The starting design is a nanobody that sits against a helix of its target, a divalent cation tolerance protein from Veillonellaceae, and reaches onto nearby strands and loops. Every structure here is modelled, so each effect on binding is a prediction rather than a measurement.

Target sequence: MKQYKVQVYLPPEALYDIRDAVVKAGGGVIGNYSGCMSWWEVQSCWRSEEGAVPYNGEVGELTEGTEFLLEFRCDEAHIRAAVNRIKEVHPYERPVINVFLLDDLSF

Starting nanobody: QVQLQESGGGLVQAGGSLRLSCAASGNDLYYRPRGWYRQAPGKEREFVAGIDYDQNTKYADSVKGRFTISRDNAKNTVYLQMNSLKPEDTAVYYCAVNRWSTYYDSSNILYWGQGTQVTVSS

Predicted complex (target, then binder):
Amino acid sequence: MKQYKVQVYLPPEALYDIRDAVVKAGGGVIGNYSGCMSWWEVQSCWRSEEGAVPYNGEVGELTEGTEFLLEFRCDEAHIRAAVNRIKEVHPYERPVINVFLLDDLSF
Amino acid sequence: QVQLQESGGGLVQAGGSLRLSCAASGNDLYYRPRGWYRQAPGKEREFVAGIDYDQNTKYADSVKGRFTISRDNAKNTVYLQMNSLKPEDTAVYYCAVNRWSTYYDSSNILYWGQGTQVTVSS
Repeated sequence: MKQYKVQVYLPPEALYDIRDAVVKAGGGVIGNYSGCMSWWEVQSCWRSEEGAVPYNGEVGELTEGTEFLLEFRCDEAHIRAAVNRIKEVHPYERPVINVFLLDDLSF
Repeated sequence: QVQLQESGGGLVQAGGSLRLSCAASGNDLYYRPRGWYRQAPGKEREFVAGIDYDQNTKYADSVKGRFTISRDNAKNTVYLQMNSLKPEDTAVYYCAVNRWSTYYDSSNILYWGQGTQVTVSS
């Protein structure tokens, strides 16, 4: 079964909502361990262009701020549900969610 | 079983100062924003000040320049320094744990404290 790594950018206050959404959707399972995920603090920047509805910052301005990068593994059976659940609870209009196919090569 | 414990209320003369504290305990609070709200007799509860995990602050217009919110993330405690107090600041002050830092209205509150009375005499 294919395995994916998922990375989600989020404001610190959204961590608990997104963690719970991932767990409920079956993400972050490694063998007999559930709720497996990590996060770290990042500095981010973006510009909200005309037509954007930003959670943070103002249209027409460059915004800088602290975010968390949340990372977890997810199998093929659950990846679609996990990504959809993250989008549902995420406070951003256009959250950044990166999905990477993991190589299954043994070394 | 989130618990919020306010302290530091009391009676003070107009022009004086008070410092409120709110210690929080329980799960899933650390990264959440904090707010202070107040309710005078016969009036609706109103926003006073808010602070997020990153120390970004917001104030009601009526308290700007007089009140300062701060938080100690390591102690899970939020403070409200109240200077130049006026009789109209008399109210029960509540701390709160907010869901989002972008709007601090009372409908967005996850947990409320029990409140502490502040009375400002003329």

Numbering runs sequentially along each chain, not by an antibody scheme. In CDR1, Y30, Y31 and R32 gather around the target's helical Y16, while D28 and R32 form salt bridges with target R19 and D17, respectively. In CDR2, Y53 rests on target P12, and D54 lies against target strand residue T66. In CDR3, R99 pairs with target D17, S101 hydrogen bonds to target E13, and W100 spans from the helix to target loop residues Y55 and P91. Each variant carries mutations in the nanobody and is compared with the template, the best design up to that point.

The first variant combines R34K and D54Q, and predicted affinity rises. D54 sat near the similarly charged target E41. Neutral Q54 keeps the T66 contact, hydrogen bonds to that residue's backbone and reaches target P12, while binder Y53 gains a hydrogen bond to E41. Relief of repulsion is a plausible cause, though R34K, which makes no lasting target contact, may also contribute. Both mutations enter the template.

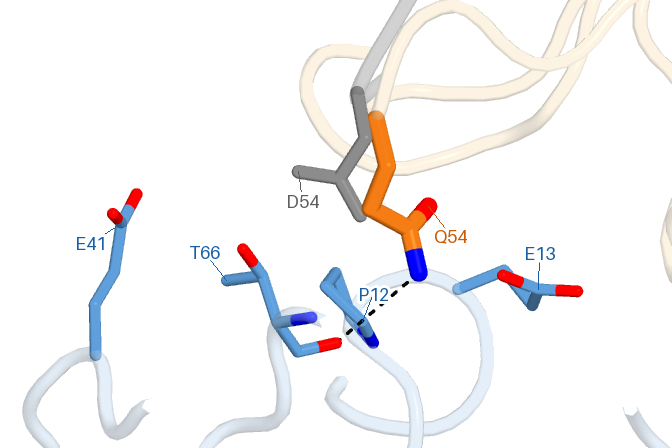
D54Q is shown with target P12, E13, E41 and T66; in the close-ups, the old side chain is gray, the new one orange and the target's residues blue. Dashes in these pictures mark polar contacts in a single prediction; only those that persist from model to model count as bonds in the text.

Y53H with S101D is predicted to weaken binding greatly. H53 loses the tyrosine's contacts with target P12, F68 and E41. S101 hydrogen bonded to target E13 and, through its backbone, to target Y55, whereas D101 sets a negative charge beside E13. Either the lost packing or the likely repulsion could be responsible, and the template is unchanged.

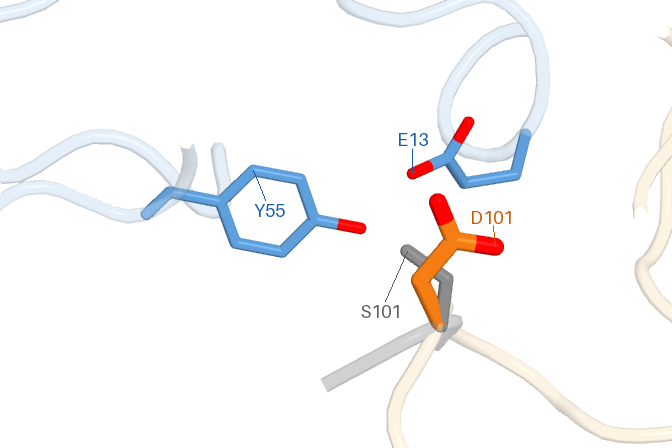
S101D is shown with target E13 and Y55.

With D28Y and Q54T, the modelled interface deteriorates. Y28 still lies against target Y16 but cannot replace the salt bridge to target R19. The shorter T54 retains target T66 while giving up its backbone hydrogen bond and the P12 contact. Neither mutation is kept.

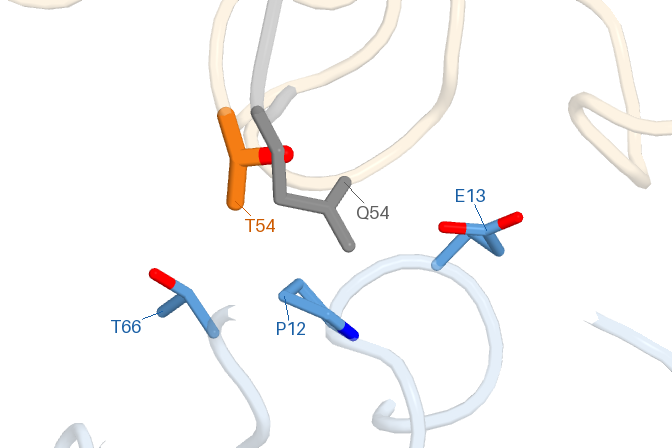
Q54T is shown with target P12, E13 and T66.

Predicted affinity falls sharply for Y31W with T102W. W31 covers the same target patch as the tyrosine (P12, L15, Y16 and F68), but the backbone hydrogen bonds from binder positions 30 and 31 to Y16 disappear, as does the D28 salt bridge. The larger ring may displace CDR1. In CDR3, W102 trades contact with target Y55 for a hydrogen bond to target N56, and binder Y103 takes over at Y55.

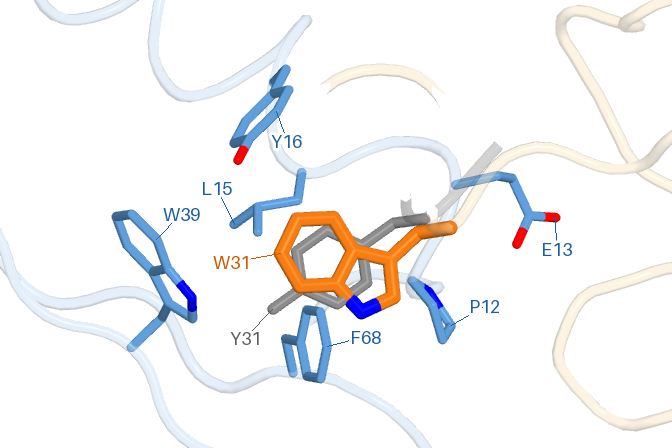
Y31W is shown with target P12, E13, L15, Y16, W39 and F68.

R32N with Q54E is predicted to weaken binding severely, and the variant cannot be placed on the target with confidence. Its contacts are therefore unknown. On chemical grounds, asparagine lacks the charge that paired R32 with target D17, and glutamate returns an acid to the neighbourhood of target E41.

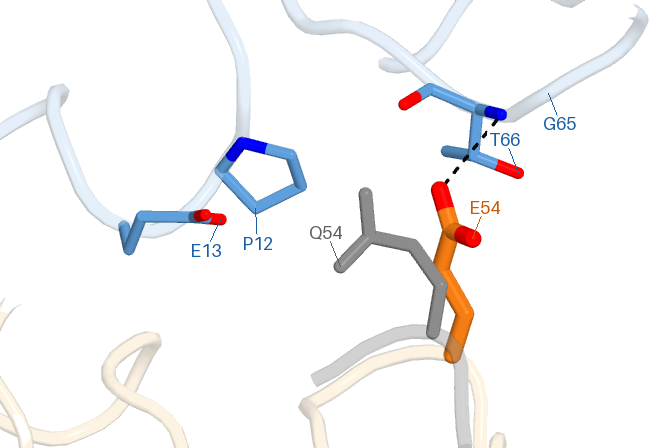
Q54E is shown with target P12, E13, G65 and T66.

L29S and Y30R together lower predicted affinity. L29 only grazed target Y16, and Y30 bonded to it through the backbone, but neither replacement holds a contact. Binder D28 also lifts off Y16, and Y31 loses its backbone hydrogen bond there. These side chains may support the shape of the loop that presents those groups.

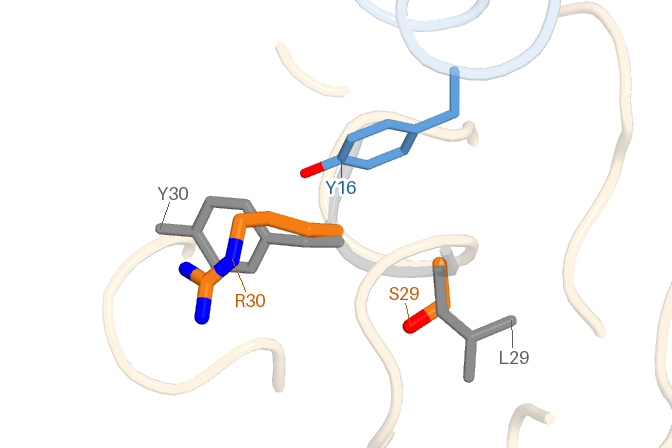
Y30R and L29S are shown with target Y16.

The modelled interface deteriorates with R32I and W100I. I32 still rests against target Y16 and E13, but its hydrocarbon side chain cannot form the D17 salt bridge, and the hydrogen bond to the E13 backbone is gone. I100 merely brushes target Y55, whereas the tryptophan covered E13, A14 and P91. Binder Y53 also loses its bond to target E41, and the template stands.

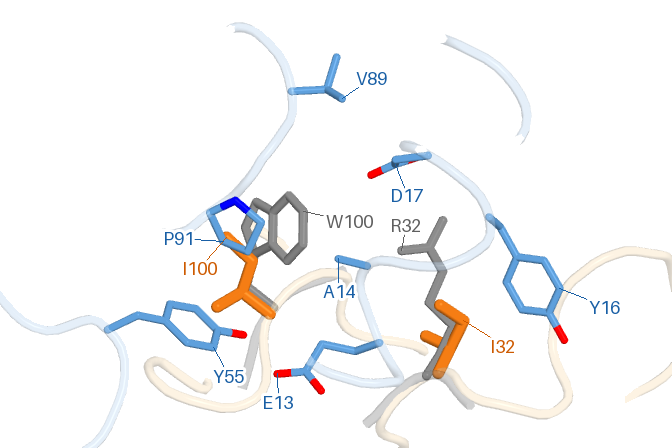
W100I and R32I are shown with target E13, A14, Y16, D17, Y55, V89 and P91.

Pairing D28T with Y53F makes predicted affinity fall steeply. T28 loses the salt bridge to target R19 and scarcely reaches target Y16, which also loses its contacts with binder Y30, the Y31 backbone and R32. F53 stays on target P12 but leaves F68 and has no hydroxyl to offer E41. Both loops suffer, so the cost cannot be assigned to one mutation.

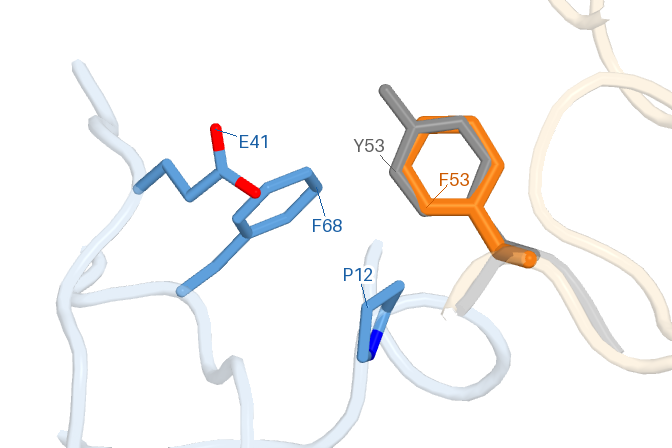
Y53F is shown with target P12, E41 and F68.

Y30S with N98L is predicted to weaken binding substantially. Position 98 has no persistent target contact before or after. S30 loses the backbone hydrogen bond to target Y16, as does binder Y31, and R32 slips off the Y16 ring. The resemblance to the Y30R variant suggests that Y30 helps organize CDR1, although an indirect effect of N98L remains possible.

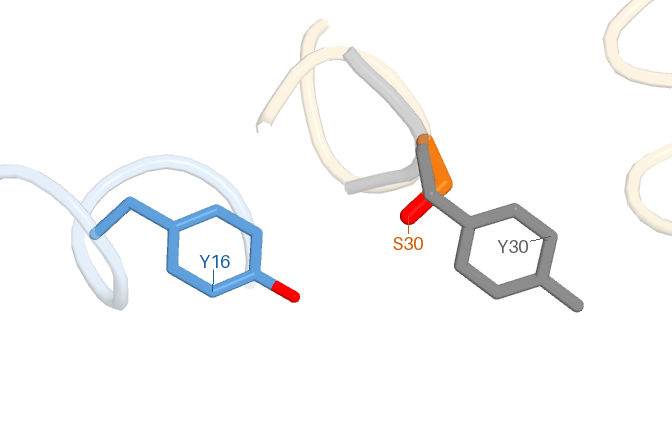
Y30S is shown with target Y16.

For R32T with Q54I, the modelled interface deteriorates markedly. The short T32 retains none of the arginine's interactions with target E13, Y16 and D17. I54 keeps only the T66 contact, and binder Y53 no longer bonds to target E41. Both mutations are discarded.

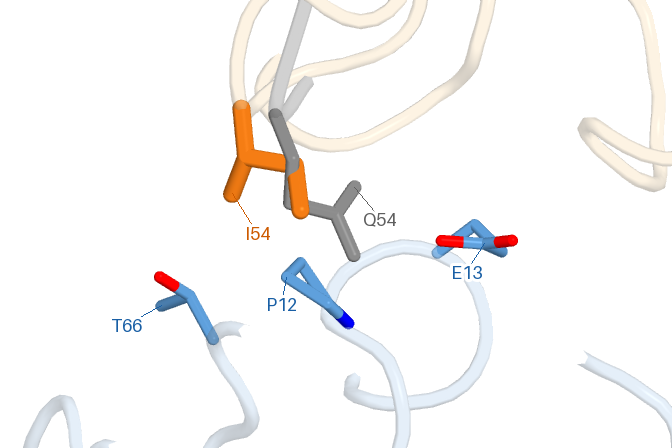
Q54I is shown with target P12, E13 and T66.

Combining R32I with S101D brings a large fall in predicted affinity. I32 again keeps nonpolar contact with the target helix without its polar links. D101 drops the serine's hydrogen bonds to target E13 and Y55, and binder T102 leaves Y55. The pair removes a positive charge and adds a negative one, which probably suits this acidic surface poorly.

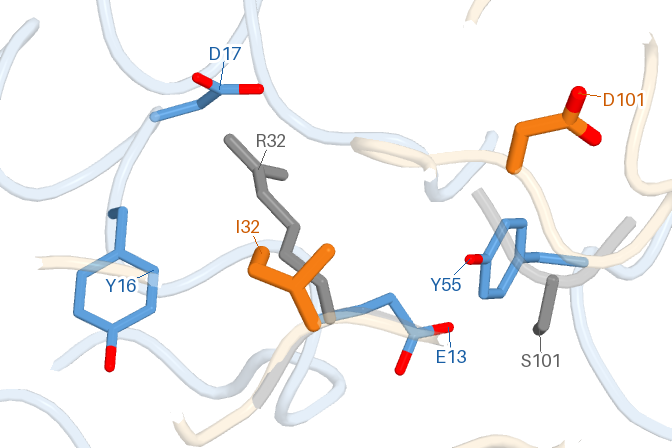
R32I and S101D are shown with target E13, Y16, D17 and Y55.

D28L with P33N is predicted to weaken binding drastically, and no reliable binding orientation emerges. In the template, D28 pairs with target R19 and P33 rests on target E13. Leucine cannot form that ion pair, and losing proline may make CDR1 more flexible, but there are no dependable contacts to test either idea.

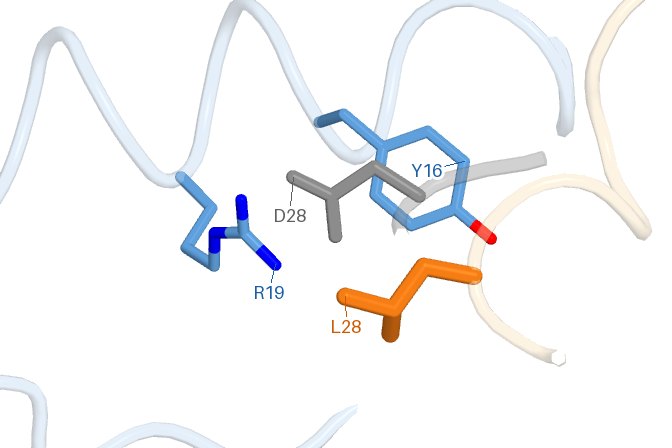
D28L is shown with target Y16 and R19, with the variant laid onto the template's pose.

Predicted affinity falls with D28N and W100Y. N28 stays on target Y16 but reduces the R19 salt bridge to a neutral hydrogen bond. Y100 exchanges target E13 for Y55, keeps A14 and P91, and hydrogen bonds to D17 and the V89 backbone. These additions apparently fail to offset the losses, which include the bond from binder Y53 to target E41.

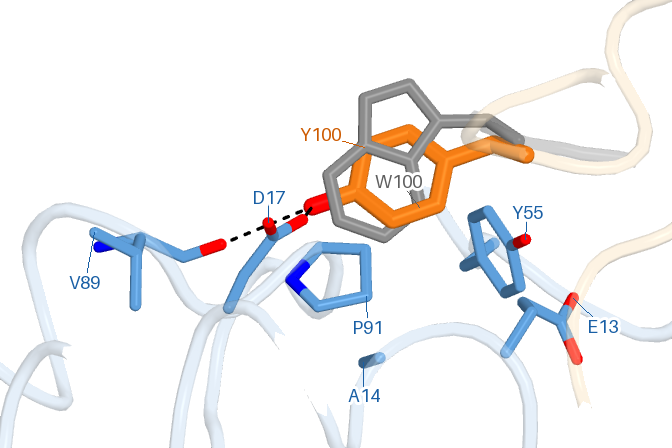
W100Y is shown with target E13, A14, D17, Y55, V89 and P91.

With D28T and Q54Y, the modelled interface deteriorates badly. Y54 lies across target P12, E41 and T66, hydrogen bonding to E41 instead of the T66 backbone. T28, however, loses target R19, and binder residues 30 to 32 lose the same Y16 contacts as in the earlier D28T variant. The recurrence suggests that D28T unsettles CDR1, leaving the merit of Y54 unresolved.

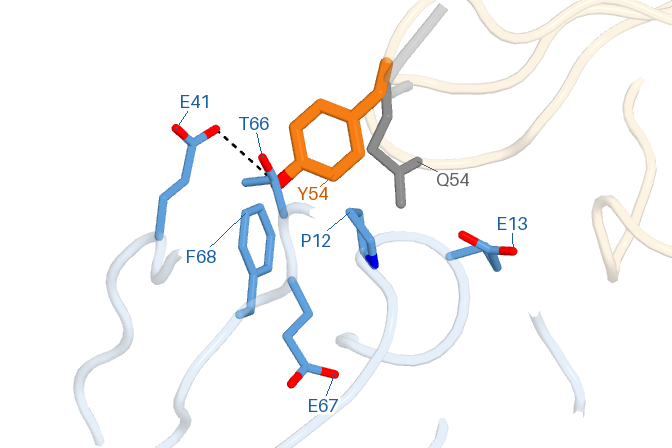
Q54Y is shown with target P12, E13, E41, T66, E67 and F68.

L29M with R32N is predicted to weaken binding considerably. M29, like the leucine, only skims target Y16. N32 makes faint contact with target E13 and Y16 and none with D17. Binder D28 also separates from Y16 and R19, so a new backbone hydrogen bond from binder N27 to Y16 appears to be poor compensation.

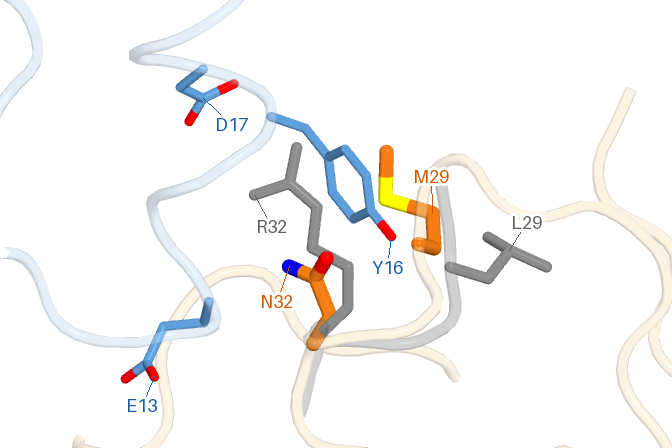
R32N and L29M are shown with target E13, Y16 and D17.

Y30F and Y31I together make predicted affinity fall sharply, and the model finds no trustworthy placement. In the template, both tyrosines bond to target Y16 through their backbones, and the Y31 ring covers target P12, L15, Y16 and F68. A smaller, branched isoleucine may fill that patch poorly, but the missing hydroxyl of F30 could also matter.

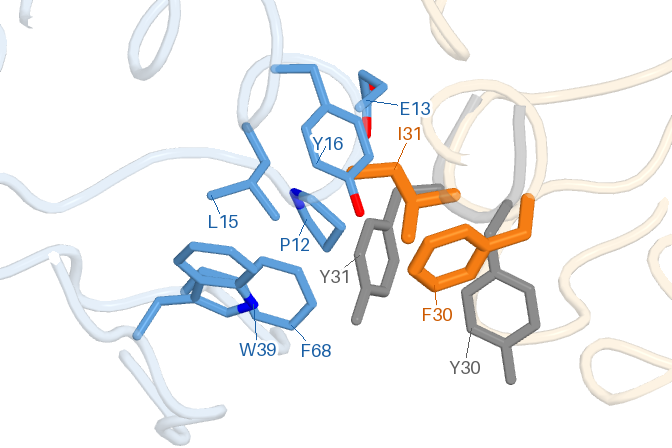
Y31I and Y30F are shown with target P12, E13, L15, Y16, W39 and F68.

With L29I and W100L, the modelled interface improves. I29 keeps the marginal contact with target Y16. L100 only lightly touches target E13, Y55 and P91, whereas the tryptophan sat firmly against E13, A14 and P91. The contacts do not explain the gain, and both mutations are carried into the template.

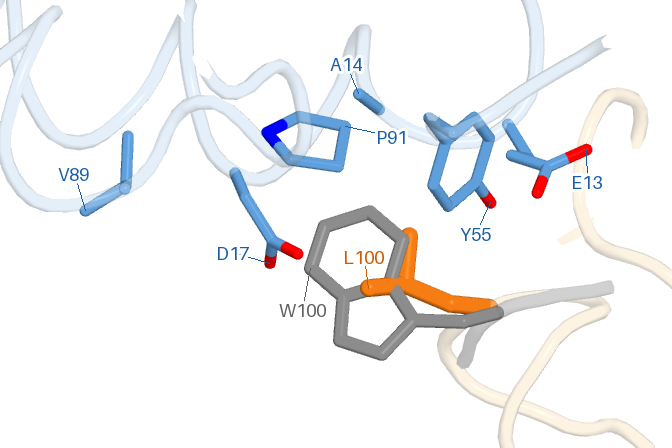
W100L is shown with target E13, A14, D17, Y55, V89 and P91.

Q54V with Y103W is predicted to strengthen binding. Q54 touches only target P12 in this template, and V54 lies instead against T66, where a small nonpolar side chain can meet the threonine methyl group. Position 103 makes no sustained target contact with either ring, yet CDR3 adjusts: L100 settles onto target P91, and the S101 backbone bonds to target Y55 as T102 leaves it. Earlier variants with T54 or I54 also touched T66 and fared worse, so that contact alone is an insufficient explanation. Both mutations are kept.

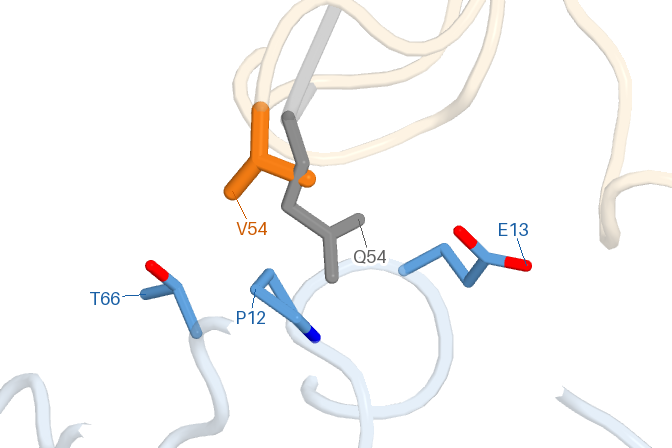
Q54V is shown with target P12, E13 and T66.

D28E with R32K preserves both charges, yet predicted affinity falls steeply. K32 keeps its links to target D17 and the E13 backbone but leaves Y16, which the flat guanidinium of arginine may suit better. The longer E28 loses target R19 and hardly meets Y16. Backbone hydrogen bonds from binder Y30 and Y31 to Y16, and from S101 to E13, also vanish. Geometry appears to matter alongside charge, and the template is retained.

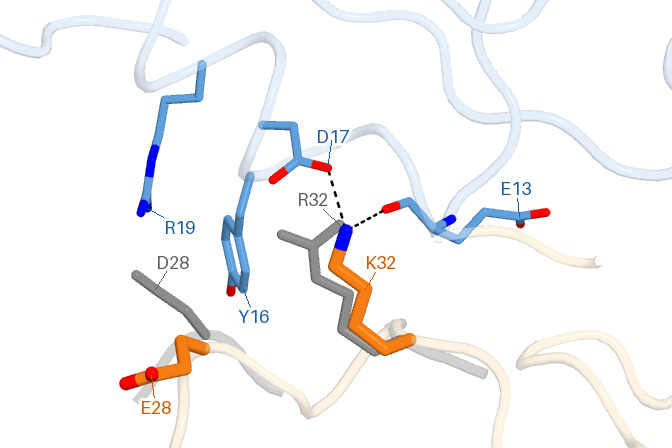
R32K and D28E are shown with target E13, Y16, D17 and R19.

The best design overall is the Q54V and Y103W variant, which differs from the start by L29I, R34K, D54V, W100L and Y103W. Its interface is modelled with confidence, and its predicted affinity is far higher than that of the starting nanobody.

Final nanobody: QVQLQESGGGLVQAGGSLRLSCAASGNDIYYRPKGWYRQAPGKEREFVAGIDYVQNTKYADSVKGRFTISRDNAKNTVYLQMNSLKPEDTAVYYCAVNRLSTWYDSSNILYWGQGTQVTVSS

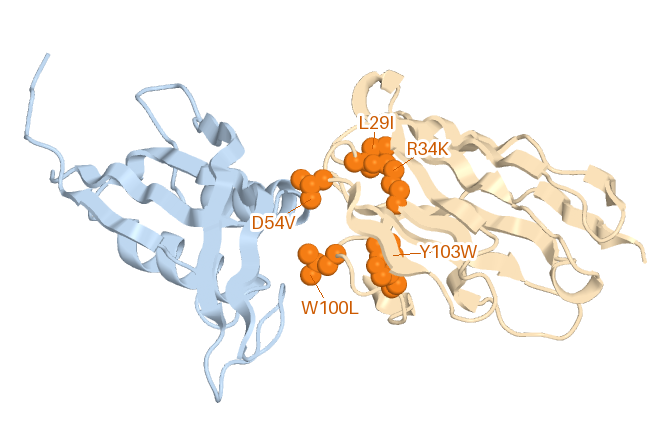
The whole final complex is shown with the target in pale blue, the binder in pale orange and the side chains that differ from the start as orange spheres.

Because mutations come in pairs, preferences at single positions remain inferences. The predictions chiefly favor an intact CDR1 around target Y16: aspartate at 28 to pair with target R19, tyrosine at 30 to support the backbone hydrogen bonds, tyrosine at 31 to cover target L15, Y16, W39 and F68, and arginine at 32 to combine Y16 packing with a salt bridge to target D17. Every variant that alters one of these is predicted to bind more weakly, even when charge or aromatic character is preserved.

Around that core, the predictions favor keeping P33 against target E13, Y53 on target P12 and F68, R99 beside target D17, and a small hydrogen bonding serine at 101 for target E13. The best design also has a neutral valine at 54 against target T66, a leucine at 100 against target P91 and a nonpolar residue at 29. The models argue against acids at 54 or 101, near target E41 and E13, and against accepting extra contacts elsewhere at the expense of the CDR1 hold on target Y16, D17 and R19.